Side-chain replacements in a nanobody against a DNA repair methyltransferase

The target is a methylated-DNA--[protein]-cysteine S-methyltransferase from Planctomycetales, a member of a protein family that repairs alkylated DNA.

Target sequence: MRQLELQQAVDDYFVTGILDWDLDRLDWQGISPFHRQVLLSCAKIPPGDTQTYGKLAATVGSPLAARAVGGAMANNRWPLVIPCHRVVGSNGKLTGYSGEGGVQTKRKLLDMERKLCKST

Starting nanobody: QVQLQESGGGLVQAGGSLRLSCAASGNVDSFRDMGWYRQAPGKEREFVAAIDFDDDLIYADSVKGRFTISRDNAKNTVYLQMNSLKPEDTAVYYCASENGRYWGQGTQVTVSS

Folding the sequences together gives this model.
Amino acid sequence: MRQLELQQAVDDYFVTGILDWDLDRLDWQGISPFHRQVLLSCAKIPPGDTQTYGKLAATVGSPLAARAVGGAMANNRWPLVIPCHRVVGSNGKLTGYSGEGGVQTKRKLLDMERKLCKST
Amino acid sequence: QVQLQESGGGLVQAGGSLRLSCAASGNVDSFRDMGWYRQAPGKEREFVAAIDFDDDLIYADSVKGRFTISRDNAKNTVYLQMNSLKPEDTAVYYCASENGRYWGQGTQVTVSS
């Protein structure tokens, strides 16, 4: 049942650019408090928008932890649900992506979201 | 095995400028995320500015437009250019790296009115 609900939400995302999932339903076991805080803050980035590693680090109260934020993104167990593809380097540089397809998939997801969502 | 050494503090009149330096030695990978904090007498230490591994720049709201952080990777040195100084900027300024794992000894900045 939960697997079918998540698959429907993912299917809807590829049509609308919006994935709405209750993050409390994710299995946070074994994820550090810092990584959880970073991933939850990442989840607040709207589709079509991006944020840098440094600014996300500052948002969670650890402004000297941009590299550690990168580690949290690399270890994201729920690509798309937690939109790590929206976290980019300075000047929009795409530096990595933990989901299938790497940086090329990250670019396609960002492009798709910009096309489907009228926010700029 | 990592050492941070601040310099450039001193006494300056309001409206003046100072440039702080932080020379780092040891493992250069530990210097990718570096920044400055400050602590005024009787107050908690507060964030001032950071430069991250990707050269993104982060500033506290209280210093935006007046302070500029920069880095010289050849010298393993981070700088804080402080312009339009106010008496409220009076504090001990600390260089820090690796999410606060390493700290310098601090350098005093005193801004007289």

The site on the target comprises a stretch from Thr52 to Ala58, a loop from Ser62 to Ala65 leading into a helix at Ala66 to Ala68, and a loop bearing Gly89 and Ser90. All structures and outcomes here are computed rather than measured, and real binding may differ. Numbering is sequential along each chain, not by an antibody scheme, and residues below belong to the nanobody unless marked as the target's.

Round 1 puts leucine in place of Phe53 and glutamate in place of Asp56, and predicted affinity falls sharply. In the starting CDR2, Phe53 rests against target Tyr53, Ala66 and Arg67, while Asp56 hydrogen-bonds to target Thr52 and pairs with target Lys55. The variant cannot be placed reliably, perhaps because leucine lacks the ring's broad surface.

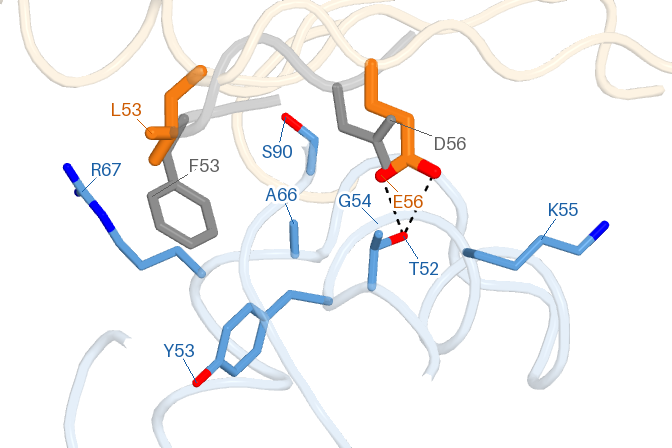
Leucine at 53 and glutamate at 56 near target Thr52, Tyr53 and Arg67, with old side chains gray, new ones orange and target residues blue. The close-ups each come from a single predicted structure, whose polar contacts are dashed; the description keeps to bonds found in a majority of the models.

Round 2 has proline in place of Asp33, threonine of Met34, aspartate of Phe53 and lysine of Arg101. Predicted binding is greatly reduced, and no dependable complex emerges. Asp33 in CDR1 hydrogen-bonds to the backbone of target Ala66 and Arg67, where the start of a helix suits a carboxylate. Proline cannot do this, though its effect is not isolated.

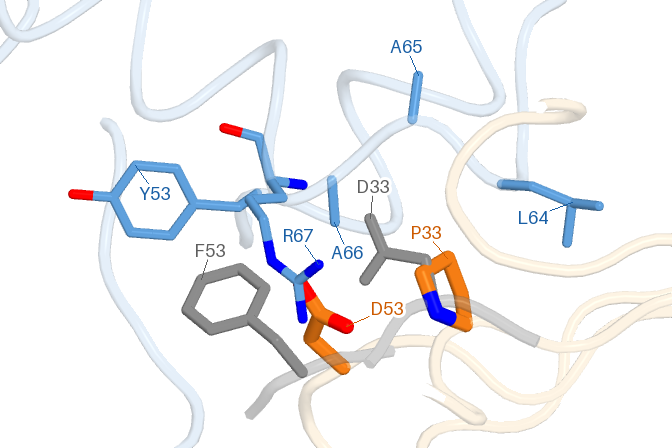
Proline at 33 and aspartate at 53 beside target Tyr53, Ala66 and Arg67.

With glutamate in place of Asp33 and proline in place of Ile58, round 3 lowers predicted affinity steeply. The binding mode becomes uncertain. Proline may distort the strand where Ile58 meets target Gly54 and Lys55, and glutamate may fit the helix end less well.

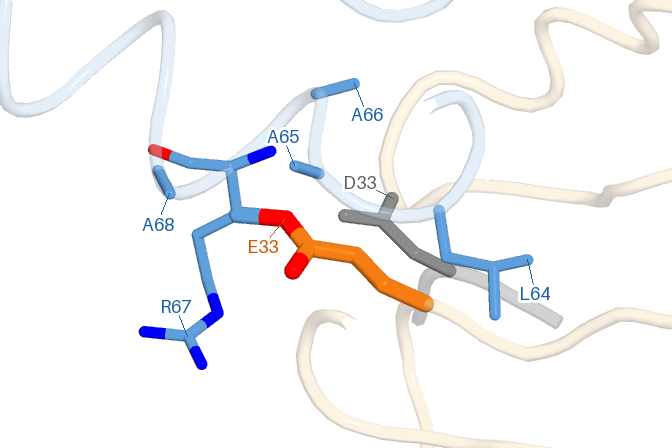
Glutamate at 33 with target Leu64 through Ala68.

Round 4 tries asparagine in place of Asp33 and leucine in place of Asp52, and predicted binding is much reduced. No reliable pose is available to inspect, but asparagine lacks the charge, and leucine cannot reproduce the hydrogen bond from Asp52 to the backbone of target Gly54.

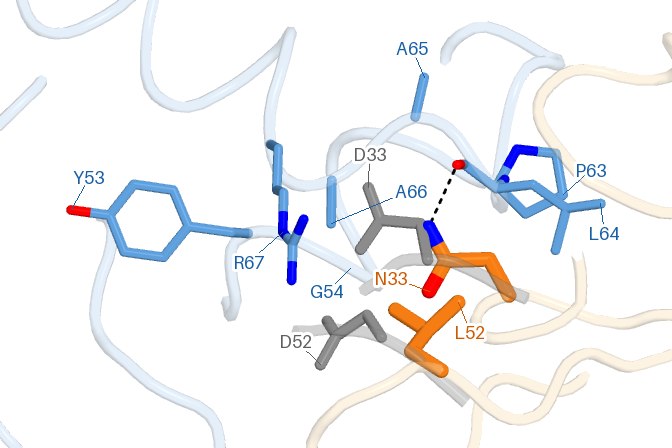
Asparagine at 33 and leucine at 52 near target Gly54, Ala66 and Arg67.

Round 5 introduces aspartate in place of Gly35, tyrosine in place of Asp54, and prolines in place of Asp52 and Ala96. Predicted affinity falls heavily, leaving the pose unresolved. Asp54 normally hydrogen-bonds to target Ser90 and pairs with target Lys93. Losing these links could matter, as could backbone strain from the prolines.

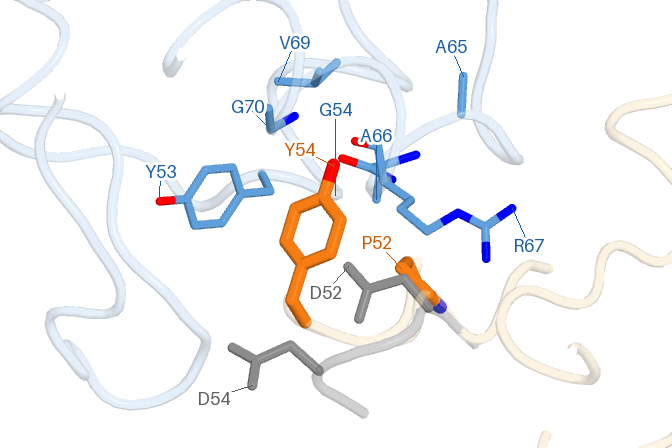
Tyrosine at 54 and proline at 52, overlaid on the earlier pose near target Tyr53 and Ala66.

In round 6, lysine in place of Ala96 and leucine in place of Gly100 greatly reduce predicted binding. Both original CDR3 residues only graze target Leu64, and the variant has no trustworthy placement, so the contacts do not explain the loss.

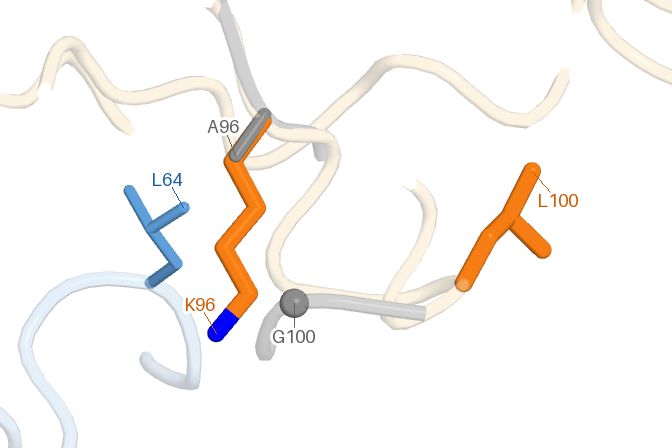
Lysine at 96 and leucine at 100, overlaid on the earlier pose beside target Leu64.

Round 7 puts glutamate in place of Gly100, and predicted affinity rises. Glu100 itself only brushes target Leu64, but Glu98 gains packing and a salt bridge with target Arg67, while Asn99 loses its packing against target Ala65. The benefit therefore seems indirect, perhaps an adjustment of CDR3. This variant succeeds the starting sequence as the working design.

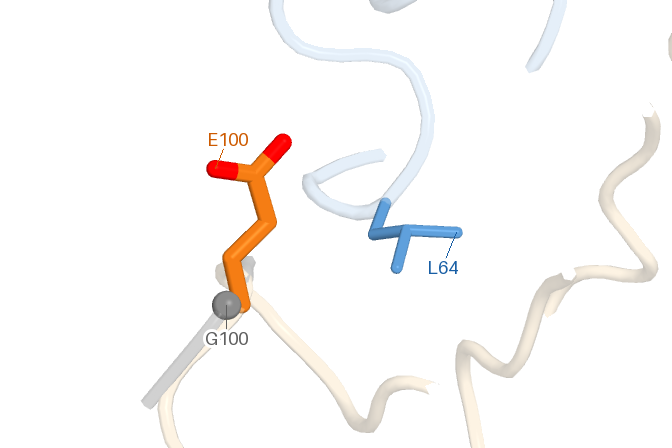
Glutamate at 100 beside target Leu64.

With asparagine in place of Asp52 and glutamate in place of Asp56, predicted binding is improved in round 8. Asn52 stays against target Ala66 but loses the hydrogen bond to target Gly54. Glu56 keeps the contacts with target Thr52 and Ser90 but not the salt bridge to target Lys55. These losses do not explain the gain. Both replacements are carried forward, and the tolerance of Glu56 here suggests that Leu53 is the larger problem in round 1.

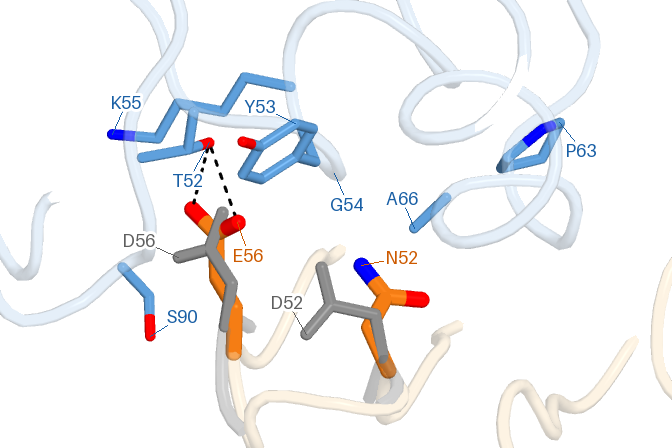
Asparagine at 52 and glutamate at 56 near target Thr52, Lys55, Ala66 and Ser90.

Round 9 brings lysine in place of Phe31, methionine of Arg32, glycine of Asn52 and glutamine of Asn99, and predicted affinity rises. Target Arg67 gains a hydrogen bond from the Lys31 backbone and a salt bridge with Asp29, though it loses packing from Glu98 and most contact with residue 32. Gly52 makes no lasting contact. Gln99 keeps a backbone hydrogen bond with target Leu64 and reaches target Ala65 and Ala68, while Glu100 now bonds to the backbone of that leucine. Removing a positive charge beside target Arg67 may help, but no single replacement can be credited. All four enter the working design.

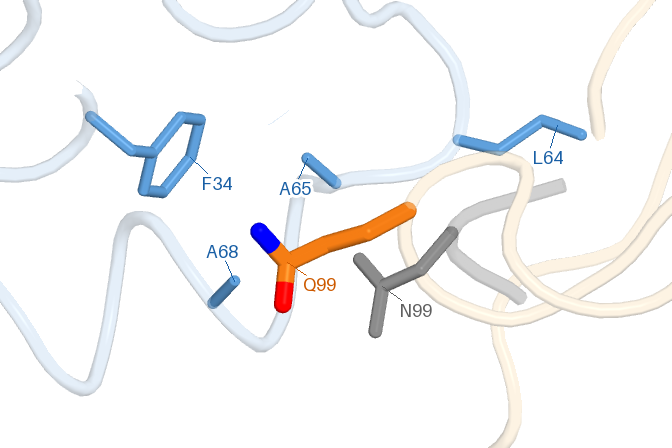
Glutamine at 99 with target Phe34, Leu64, Ala65 and Ala68.

Threonine in place of Asp33 and tryptophan in place of Phe53 sharply reduce predicted binding in round 10. Thr33 still touches target Leu64 but makes neither hydrogen bond to the helix backbone. Trp53 retains target Ala66 and Arg67 but loses target Tyr53, and the Glu100 hydrogen bond also disappears. The larger ring apparently cannot make up for the missing carboxylate.

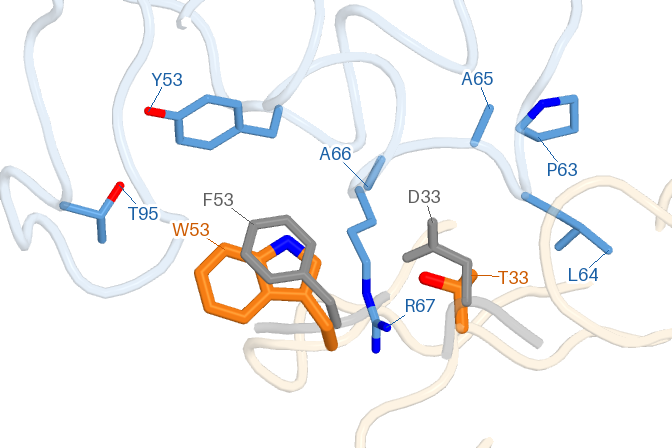
Threonine at 33 and tryptophan at 53 near target Tyr53, Leu64 and Arg67.

Round 11 tests serine in place of Gln99, and predicted binding is essentially unchanged. Serine keeps the backbone bond with target Leu64 and the packing against target Ala65, so the lost contact with target Ala68 seems to matter little. The working design retains Gln99.

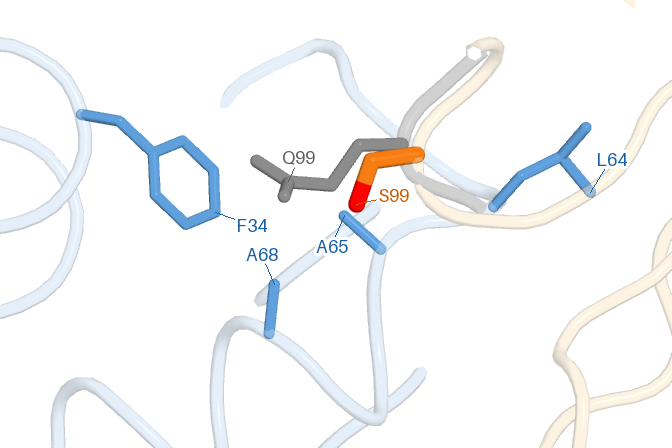
Serine at 99 beside target Leu64, Ala65 and Ala68.

In round 12, with tyrosine in place of Asp54 and histidine in place of Glu56, predicted affinity falls. The tyrosine lies against target Tyr53, Ala66, Gly70 and Thr95, and the histidine against target Gly54 and Ala66. However, hydrogen bonds to target Thr52, Gly54 and Ser90 vanish, as do the Lys31 bond and part of the packing by Phe53. The new packing appears to be a poor exchange for these interactions.

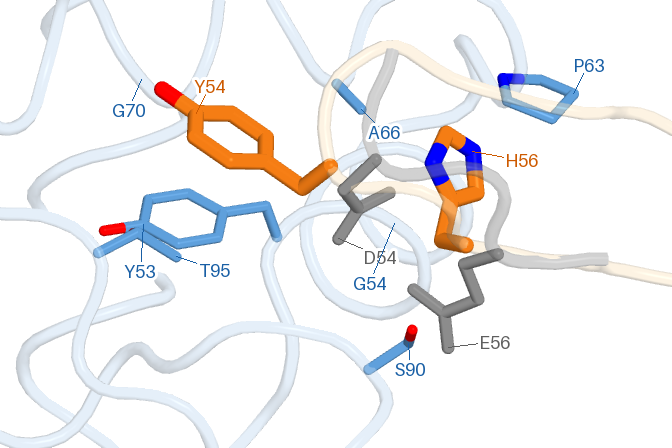
Tyrosine at 54 and histidine at 56 among target Tyr53, Gly54, Ser90 and Thr95.

Round 13 combines proline in place of Asp29, threonine in place of Gly35, and phenylalanines in place of Glu56 and Ile58. Predicted binding is greatly reduced, with no clear docking arrangement. The new side chains can supply neither the Asp29 salt bridge nor the Glu56 hydrogen bonds, which may contribute.

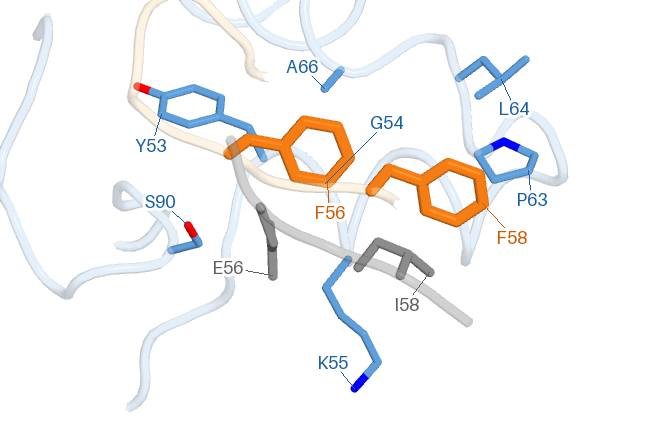
Phenylalanines at 56 and 58 near target Gly54, Lys55 and Ser90.

Tyrosine in place of Ile58 lowers predicted affinity in round 14. Isoleucine sits against target Gly54 and Lys55, whereas tyrosine contacts target Ala58 instead. This lone replacement suggests that a compact aliphatic group fits that helix surface better.

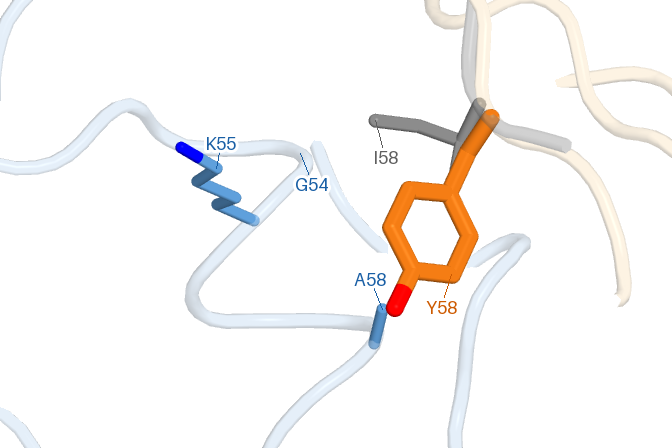
Tyrosine at 58 with target Gly54, Lys55 and Ala58.

Round 15 puts isoleucine in place of Gly35 and arginine in place of Glu98, and predicted affinity falls steeply. The pose is undetermined, but arginine would turn a salt bridge with target Arg67 into repulsion, and isoleucine could crowd target Leu64.

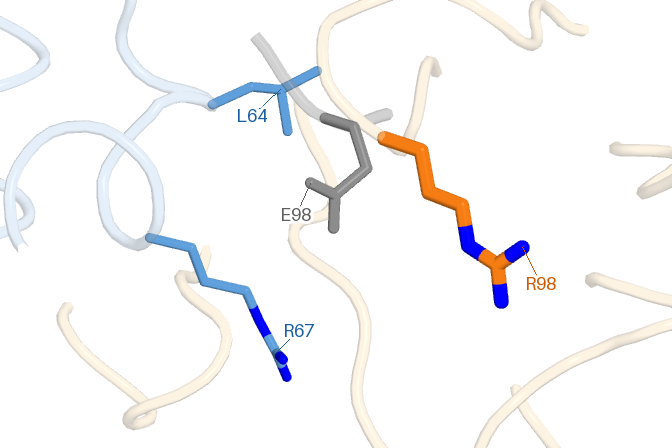
Arginine at 98 near target Leu64 and Arg67.

Round 16 has arginines in place of Asp33 and Ser97, valine in place of Gly35 and serine in place of Phe53. Predicted binding is far weaker, and no convincing complex forms. Losing both the carboxylate and the ring while adding positive charge near target Arg67 is a plausible cause.

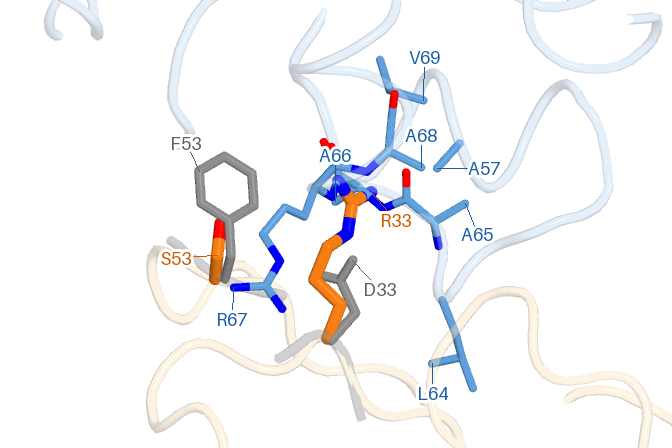
Arginine at 33 and serine at 53, overlaid on the earlier pose near target Ala66 and Arg67.

With glutamate in place of Asp33 and glutamine in place of Glu98, round 17 reduces predicted binding. Glu33 preserves the hydrogen bonds to the helix backbone but loses packing against target Ala66. Gln98 forfeits the salt bridge to target Arg67, and framework Tyr37 no longer packs against target Leu64. Either replacement could be responsible.

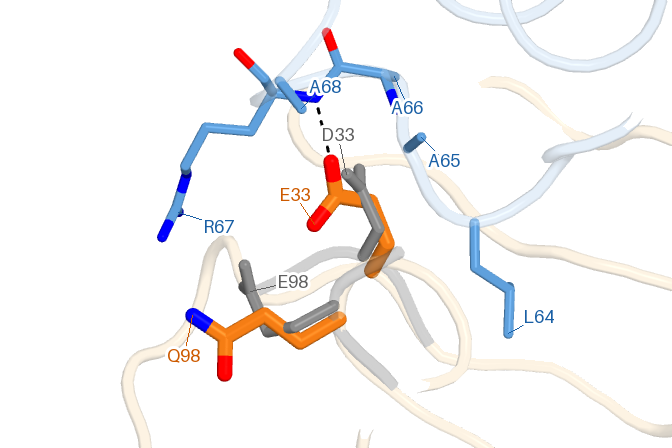
Glutamate at 33 and glutamine at 98 with target Leu64 through Ala68.

Round 18 sets leucine in place of Lys31, serine of Gly35, tyrosine of Asp54 and glutamine of Ile58, and predicted affinity falls sharply. The variant has no reliable pose. Loss of the Asp54 bond to target Ser90 and of the nonpolar surface of Ile58 may both play a part.

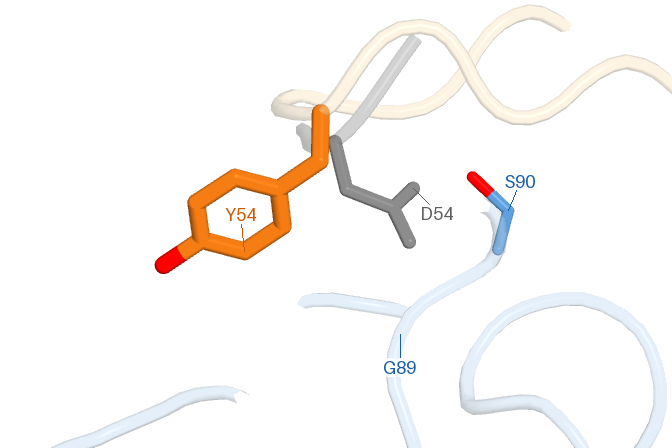
Tyrosine at 54, overlaid on the earlier pose beside target Gly89 and Ser90.

The best design overall is that of round 9, carrying Lys31, Met32, Gly52, Glu56, Gln99 and Glu100. Its predicted binding is greatly improved over the start, and its interface is modelled with moderate confidence.

Final nanobody: QVQLQESGGGLVQAGGSLRLSCAASGNVDSKMDMGWYRQAPGKEREFVAAIGFDDELIYADSVKGRFTISRDNAKNTVYLQMNSLKPEDTAVYYCASEQERYWGQGTQVTVSS

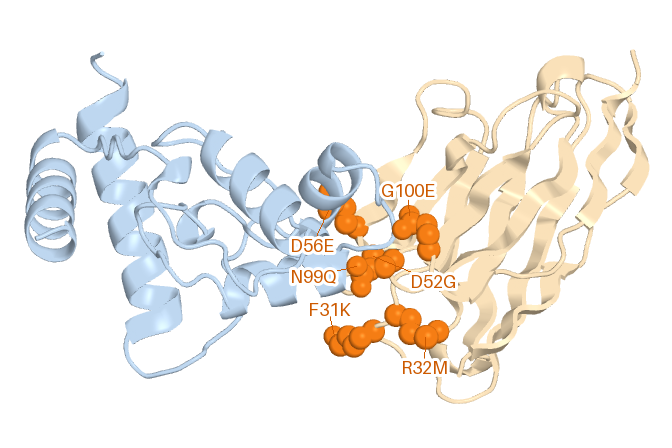
The final complex, with the target pale blue, the nanobody pale orange and side chains that differ from the start as orange spheres.

The predictions favor a binder that grips the target from Leu64 to Arg67, with aspartate at 33 bonding to the helix backbone, phenylalanine at 53 packing alongside, and acidic residues at 29 and 98 pairing with the arginine. Glutamate is favored at 100, while position 99 appears to work mainly through its backbone and accepts serine as well as glutamine. In CDR2, Asp54 and Glu56 supply hydrogen bonds to target Ser90 and Thr52, and isoleucine suits 58. Framework Tyr37 and Phe47, never varied, cover target Leu64 and Pro63.

The predictions disfavor replacing Asp33 or Phe53, placing aromatic rings at 54, 56 or 58, enlarging Gly35, and introducing prolines or positive charges at 96 to 98. Apart from tyrosine at 58, these cautions rest on combined replacements and are less certain individually.